Side-chain swaps in a minibinder against Replication factor A3

A leucine on one helix of our target lay at the heart of the binding site, in a stretch of hydrophobic surface bordered by charged side chains. The target was Replication factor A3 from Tremellomycetes, and its partner was a helical minibinder of 83 residues. Every structure and binding effect I describe was computed, and none was measured.

Here is the target: MSRLGPEPRINSRLLSQFKGQTVRLTVKVVKLNGDTATVEASDGGPIGVVLPRDIHIEDPFVELIALVKDDLSVRALTNINLGKNIDMKAVDALVTLSNSSKGVGVLC

And here is the starting binder: MSRREEDVRLAVGLLKYAIELEDDPEGLEFIGYSALFLAGPAAYVKYVRKYRDELLEKIERVKKKHPKFKKLFDKLEKEVKKQ

Predicted structure:
């Protein structure tokens, strides 16, 4: 079922449209403080992240599956470490395409 | 299906769409950069390998249709061929 399938891929400016939903974010880690982090989304926008104790961020770039909270911070549910050389321009191009009417028809 | 396999299949779909595009430089640029992320250095090797022949066939068709974007799609081709 596509609605129950993969989480929508977003950036920081789209957060308000996805409150209460689980989303897919590719981010650069800016600051890491134990159970919280500040990350930079593909559009450059900062996002506050709550990190449950089973989430282990090991790389400067990570993918988060995260719940968008009403205050537009996110609670991480899973992460995948992506290494140290991710082109965020490429990521944001994908986010933009995935959320456009043109891209939605093609991408799934 | 895993999120990683879905990403590589998405790259295939984007390339198919690029073959059908006419003169849309912004769209082709978005597709090329998107595919580089999805099937390039961040991609999982086993899924790129699974779809390798289809990816390469479509990249070649995109380059033929859109020679102005050859450099961008050559870069993608190089990443896929590493697999």
């Amino acid at each position: 079922m596509s609605r129950l399938g993969p989480e929508p891929r977003i950036n920081s400016r789209l957060l308000s449209q996805f409150k209460g939903q689980t989303v897919r974010l590719t981010v650069k880690v800016v600051k890491l403080n134990g159970d919280t982090a500040t990350v930079e989304a593909s559009d450059g926008g900062p996002i506050g992240v709550v990190l449950p104790r089973d989430i282990h961020i090991e790389d400067p770039f990570v993918e988060l599956i995260a719940l968008v909270k009403d205050d537009l911070s996110v609670r991480a549910l899973t992460n995948i470490n992506l290494g140290k050389n991710i082109d965020m321009k490429a990521v944001d191009a994908l986010v933009t395409l995935s959320n456009s009417s043109k891209g939605v028809g093609v991408l799934c | 299906m895993s999120r990683r396999e879905e990403d590589v299949r998405l790259a295939v779909g984007l390339l198919k769409y690029a073959i059908e595009l006419e003169d849309d430089p912004e769209g082709l640029e978005f597709i090329g950069y998107s595919a580089l992320f999805l099937a390039g250095p961040a991609a999982y090797v086993k899924y790129v390998r699974k779809y390798r022949d289809e990816l390469l066939e479509k990249i070649e068709r995109v380059k033929k249709k859109h020679p102005k974007f050859k450099k961008l799609f050559d870069k993608l081709e190089k990443e896929v061929k590493k697999q």

That leucine was the target's Leu94, and the binder's second helix lay across it. The binder's first helix reached from a charged patch around the target's Arg24 to the target's Val106 and Leu107. Each variant made one swap in the best design so far, which I call the reference, and was compared with it.

For K16E, the predicted binding was about unchanged relative to the reference. Neither lysine nor glutamate at this first-helix position kept any lasting contact with the target, which probably explains why reversing the charge mattered so little. The binder kept Lys16.

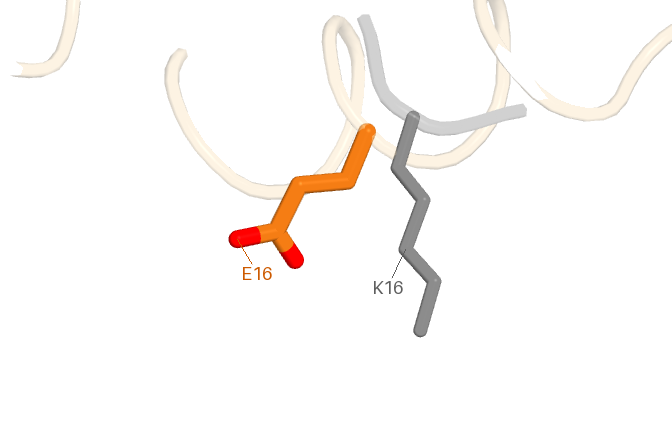
K16E, with the old side chain gray and the new one orange; target residues, blue in close-ups, were too distant to be drawn here. Each close-up shows one of several predicted models, with close polar atoms joined by dashes; a bond that most other predictions lack is treated as absent in the text.

With D7L installed, the binder was predicted to be far inferior. Its Asp7 had formed salt bridges with the target's Arg9 and Arg24, despite the like charge of the target's Glu63 nearby. The leucine variant could not be placed reliably, presumably because it left those arginines facing a nonpolar group in place of a countercharge.

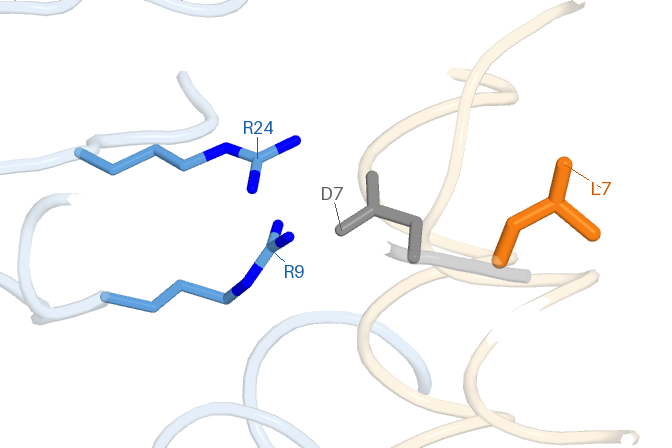
D7L laid onto the reference pose, with target Arg9 and Arg24.

Let's talk about F37L. It was predicted to hurt binding badly. Phe37, on the binder's second helix, had nestled among the target's Thr26, Ile86, Ala90, Val91 and Leu94, and with leucine no convincing complex emerged. Leucine is hydrophobic too, so I infer that this pocket needed the size and flat face of a ring.

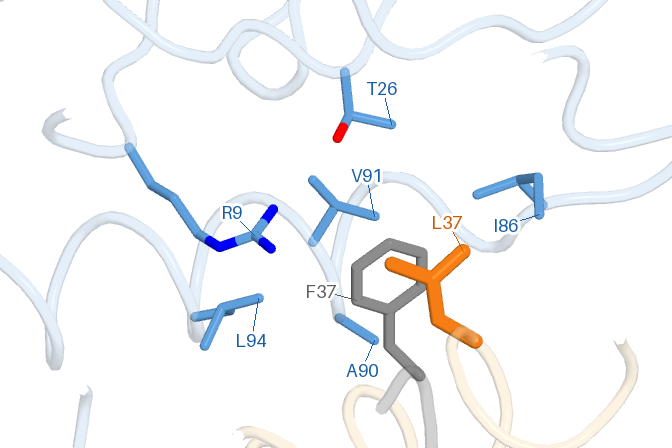
F37L among target Thr26, Ile86, Ala90, Val91 and Leu94.

The way I see it, R3Y was a large loss for predicted binding. Arg3, early in the binder's first helix, had paired with the target's Glu7 while lying against the target's Arg24 and Ile65. With tyrosine, the binder's placement became uncertain. A rigid, neutral ring probably made a poor substitute for a flexible chain with a charged tip.

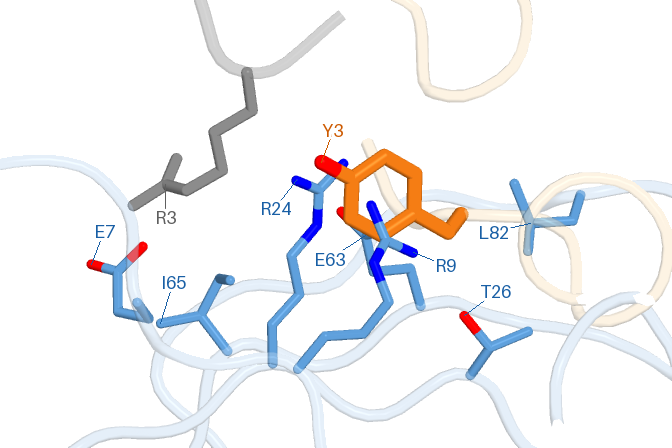
R3Y laid onto the reference pose, near target Glu7, Arg24, Glu63 and Ile65.

For R3A, the computed call was weaker binding than the reference. Alanine could supply neither the salt bridge to the target's Glu7 nor arginine's long packing surface, and this variant also lacked a dependable pose. That suggests bulk alone had not been the trouble with tyrosine.

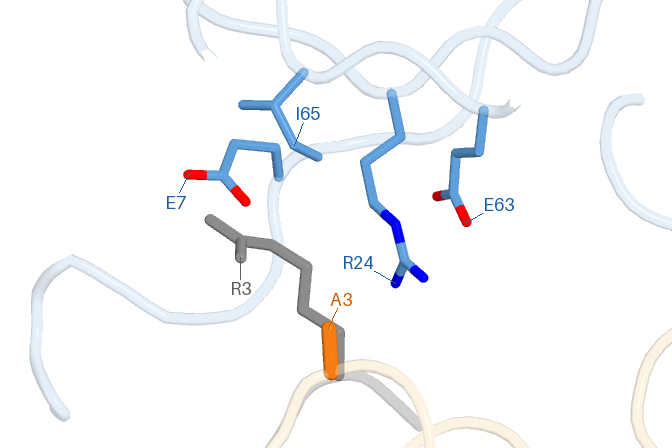
R3A with target Glu7, Arg24, Glu63 and Ile65.

With S34R in place, the design was expected to be a much poorer binder. The binder's Ser34 had sat against the target's Leu94 and hydrogen-bonded to its backbone. Arginine gave no trustworthy arrangement, most likely because the helices approached too closely there to admit so long a side chain.

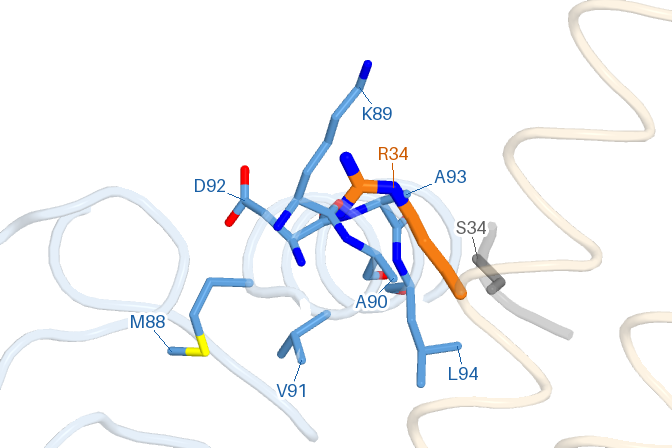
S34R laid onto the reference pose, with target Met88 through Leu94.

Now consider G13W. It sharply reduced predicted binding. Gly13, in the binder's first helix, had made no persistent contact, and the tryptophan variant had no clear docking position, so lost contacts cannot explain this. My guess is that the large ring simply had no room.

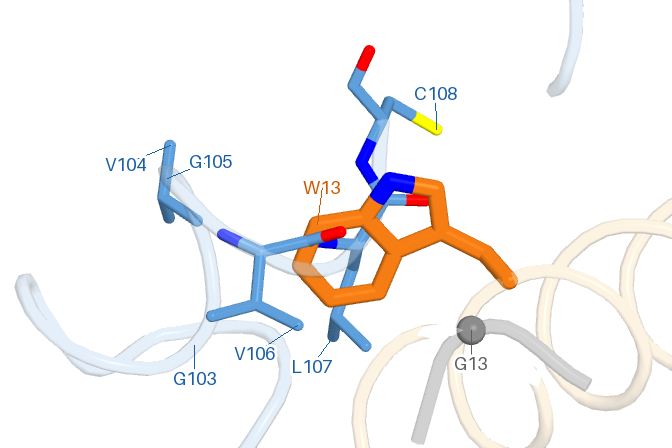
G13W laid onto the reference pose, with target Gly103 through Cys108.

To my eye, L14V was a heavy loss for modelled binding. The binder's Leu14 had rested on the target's Leu97, and with valine the complex was no longer well defined. Valine is shorter and branches next to the backbone, so it may have both fallen short of the target and suited the first helix less well.

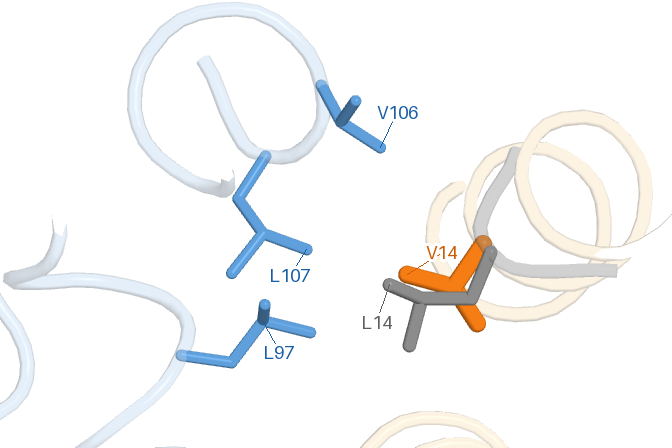
L14V with target Leu97, Val106 and Leu107.

For R3S, binding was predicted to weaken relative to the reference. Serine only grazed the target's Arg24 and Ile80, and the salt bridge to the target's Glu7 was gone. Being polar was apparently not enough without arginine's reach and charge.

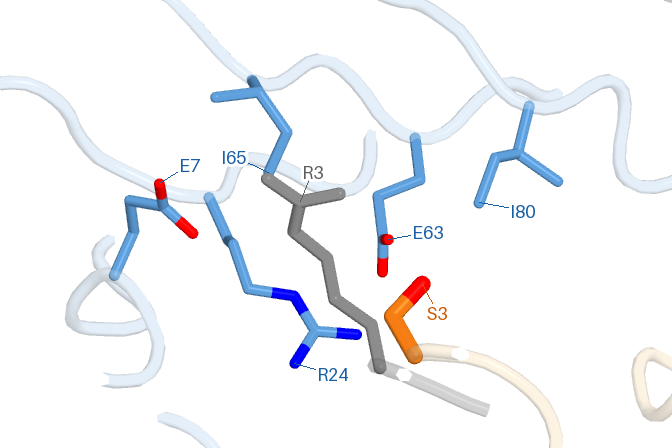
R3S with target Glu7, Arg24, Glu63, Ile65 and Ile80.

With L10I installed, the binder came out inferior in the prediction. Both leucine and isoleucine at this first-helix position leaned on the target's Leu107, so the contacts do not account for the difference. Moving the branch toward the backbone may have spoiled the finer fit.

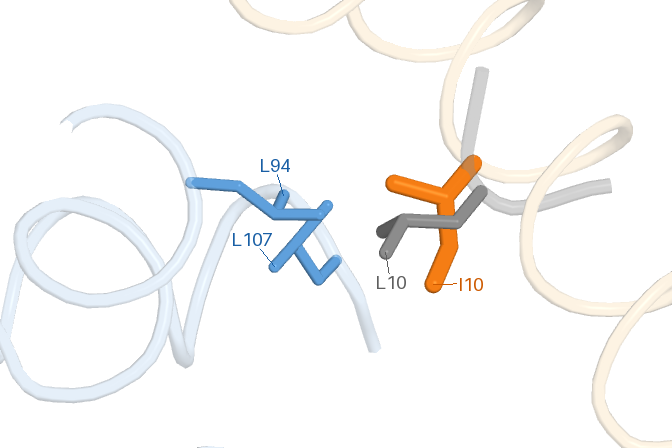
L10I with target Leu94 and Leu107.

Let's turn to A42P. It helped predicted binding, and this variant became the reference. Ala42, at the start of the binder's third helix, had no regular partner on the target, and proline merely brushed the target's Leu82. So light a touch explains little. Proline often suits the first turn of a helix, and it may have steadied the backbone there.

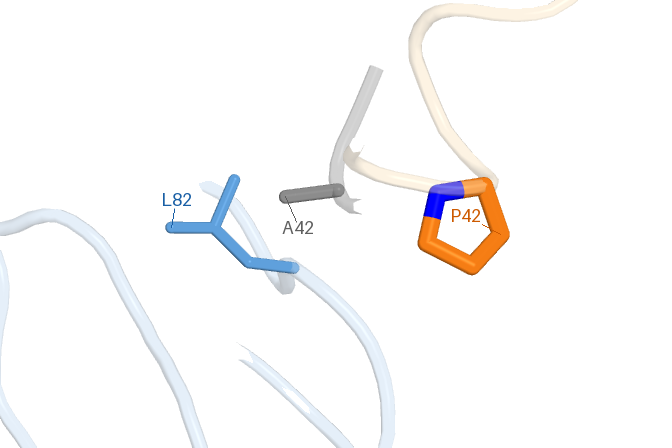
A42P beside target Leu82, with the old binder laid onto the new pose.

As I read it, Y33F was a large loss for predicted binding. Tyr33, on the binder's second helix, had lain against the target's Ala90, and the phenylalanine variant could not be positioned with confidence. The swap removed only a hydroxyl, which had shown no hydrogen bond to the target, so the contacts leave this result unexplained.

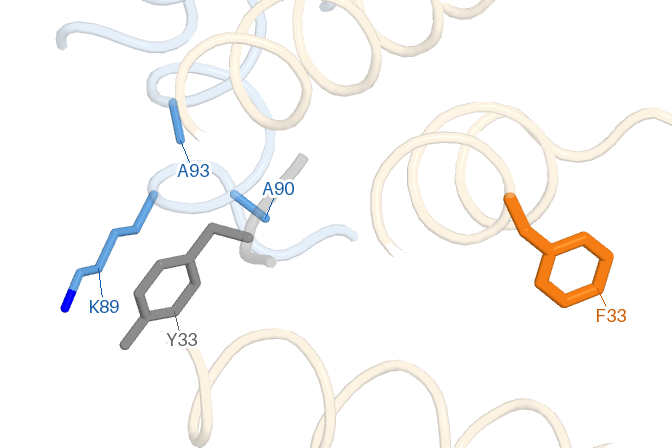
Y33F laid onto the reference pose, with target Lys89, Ala90 and Ala93.

For R4E, the computed call was improved binding, and the swap joined Pro42 in the reference. Old and new side chains both touched the target's Ile80, but the binder's neighbouring Arg3 changed partners. It left the target's Glu7 for a salt bridge with Glu63 and a hydrogen bond to Thr78, both on the target's strands. It also drew near the like charge of the target's Arg24, while the binder's Leu14 lost a contact with the target's Leu107. I suspect that less positive charge beside the target's arginines, together with the new anchoring, outweighed those costs.

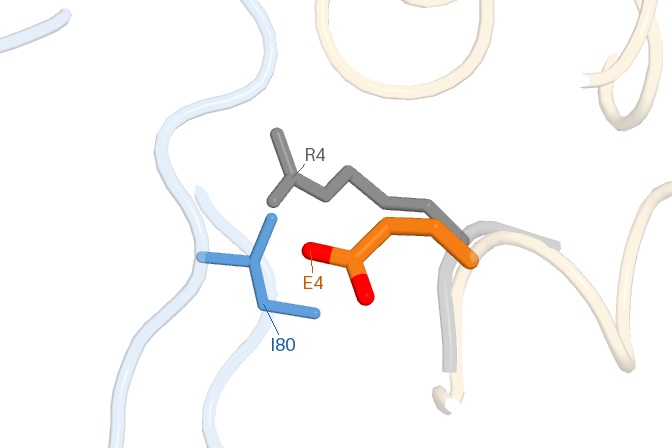
R4E beside target Ile80.

With R3V installed, the design was predicted to be a poorer binder. Valine kept contact with the target's Ile80 but gave up arginine's links to the target's Glu63 and Thr78, and its packing against the target's Arg24 and Ile65. As with tyrosine, alanine and serine, the likely shortcoming was the lack of a long, positive side chain.

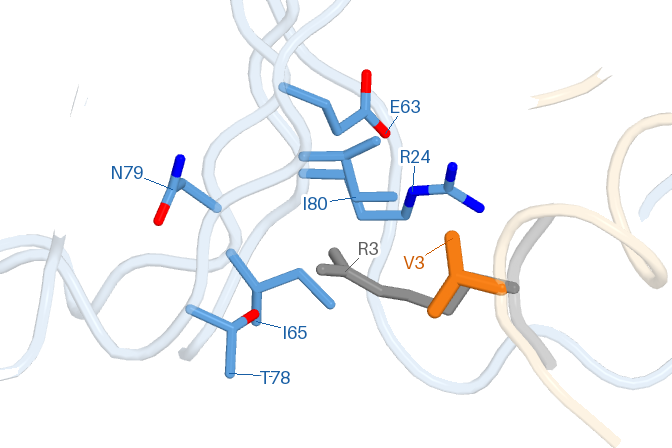
R3V with target Arg24, Glu63, Ile65, Thr78 and Ile80.

Let's talk about F30L. It greatly helped predicted binding, and the reference now carried it along with Glu4 and Pro42. Phe30, on the binder's second helix, had met the target's Thr96, whereas leucine met the target's Ala93 as well. The binder's Phe37 also picked up the target's Leu82. The smaller side chain plausibly let the whole helix settle more snugly.

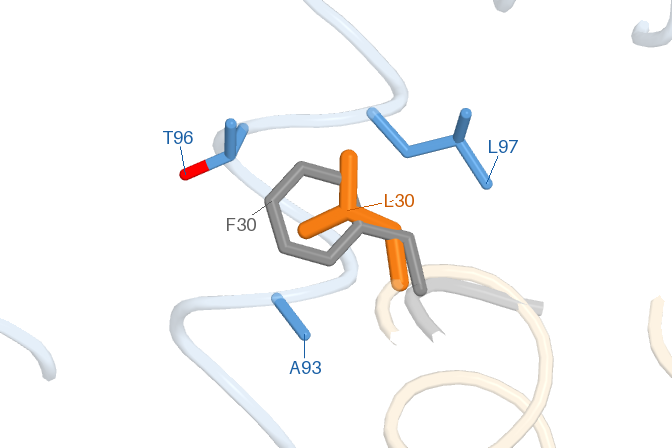
F30L with target Ala93, Thr96 and Leu97.

The way I see it, F37Y was a non-event for predicted binding. Tyrosine occupied the same pocket, adding a hydrogen bond to the target's Thr26 and losing touch with the target's Leu82. This fits the idea that the ring was what counted, and the new bond may only have repaid the cost of taking a hydroxyl out of water. The reference kept Phe37.

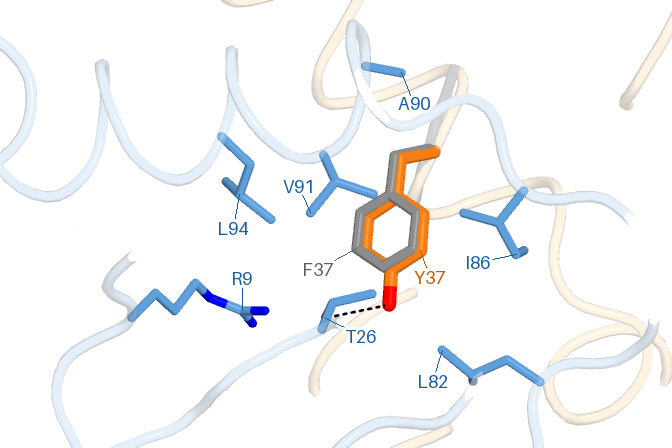
F37Y among target Thr26, Leu82, Ile86, Ala90, Val91 and Leu94.

For A43Y, modelled binding weakened relative to the reference. Ala43, on the binder's third helix, had skimmed the target's Ile80 and Asn81, and tyrosine pressed against the target's Leu82. Meanwhile, the binder's Arg3 fell back from the target's Glu63 and Thr78 to the target's Glu7, and the binder's Glu4 came off the target's Ile80. The bulky ring seems to have bought a local contact at the first helix's expense.

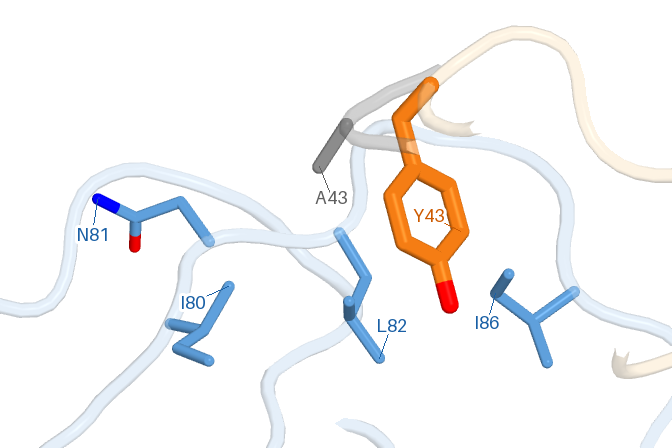
A43Y with target Ile80, Asn81, Leu82 and Ile86.

With L14Y in place, the binder was predicted to be about equivalent. Tyrosine kept leucine's contacts with the target's Leu97 and Val106 and added the target's Leu94. Elsewhere, the binder's Arg9 reached the target's Cys108, but the binder's Leu10 lost the target's Leu107. These changes apparently cancelled out, and Leu14 stayed in the reference.

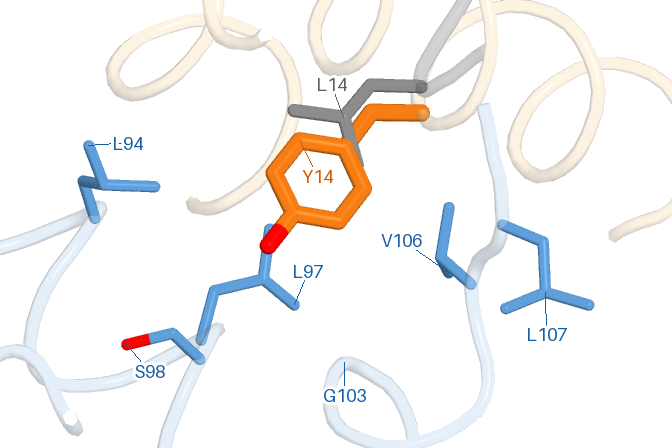
L14Y with target Leu94, Leu97, Val106 and Leu107.

Let's look at P41I. It was predicted to hurt binding severely. Pro41, in the loop before the binder's third helix, had fitted against the target's Leu82 and Ile86, which isoleucine scarcely reached. The binder's Phe37 lost the target's Leu82 too, and the binder's Arg3 traded the target's Glu63 and Thr78 for a salt bridge to its Glu7 and packing against its Arg24. Proline's rigidity had probably held a turn that positioned both neighbouring parts of the interface.

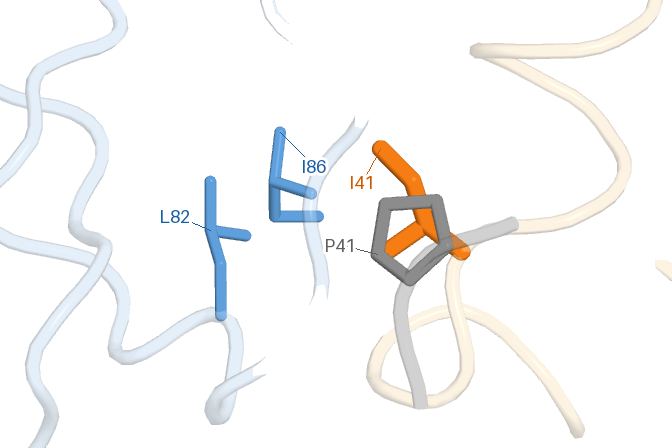
P41I with target Leu82 and Ile86.

The best design overall carried R4E/F30L/A42P. It was predicted to bind far better than the start, with a confidently modelled interface.

Here is its sequence: MSREEEDVRLAVGLLKYAIELEDDPEGLELIGYSALFLAGPPAYVKYVRKYRDELLEKIERVKKKHPKFKKLFDKLEKEVKKQ

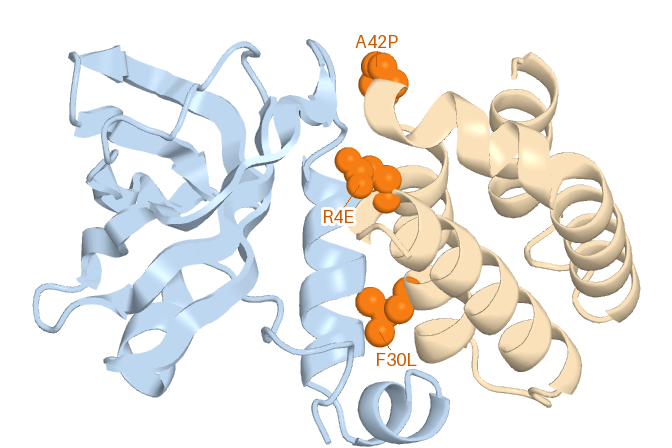
The whole final complex, with the target pale blue, the binder pale orange and the side chains changed by R4E/F30L/A42P as orange spheres.

So what did this target want from a binder? Around the target's Leu94, the predictions favored carefully sized side chains on the binder's second helix: phenylalanine or tyrosine at 37, a small serine at 34, tyrosine at 33, and leucine over phenylalanine at 30. Toward the target's Leu97 and Leu107, they favored leucine at binder position 10 and leucine or tyrosine at 14.

At the charged patch, they favored the binder's Asp7 facing the target's Arg9 and Arg24, and the binder's Arg3, with Glu4 beside it, reaching the target's Glu63 and Thr78. Prolines at binder positions 41 and 42 suited the turn near the target's Leu82. On the binder, the predictions argued against removing the charge at 3 or 7, losing the ring at 37 or the hydroxyl at 33, branching next to the backbone at 10, 14 or 41, and putting large side chains at 13, 34 or 43.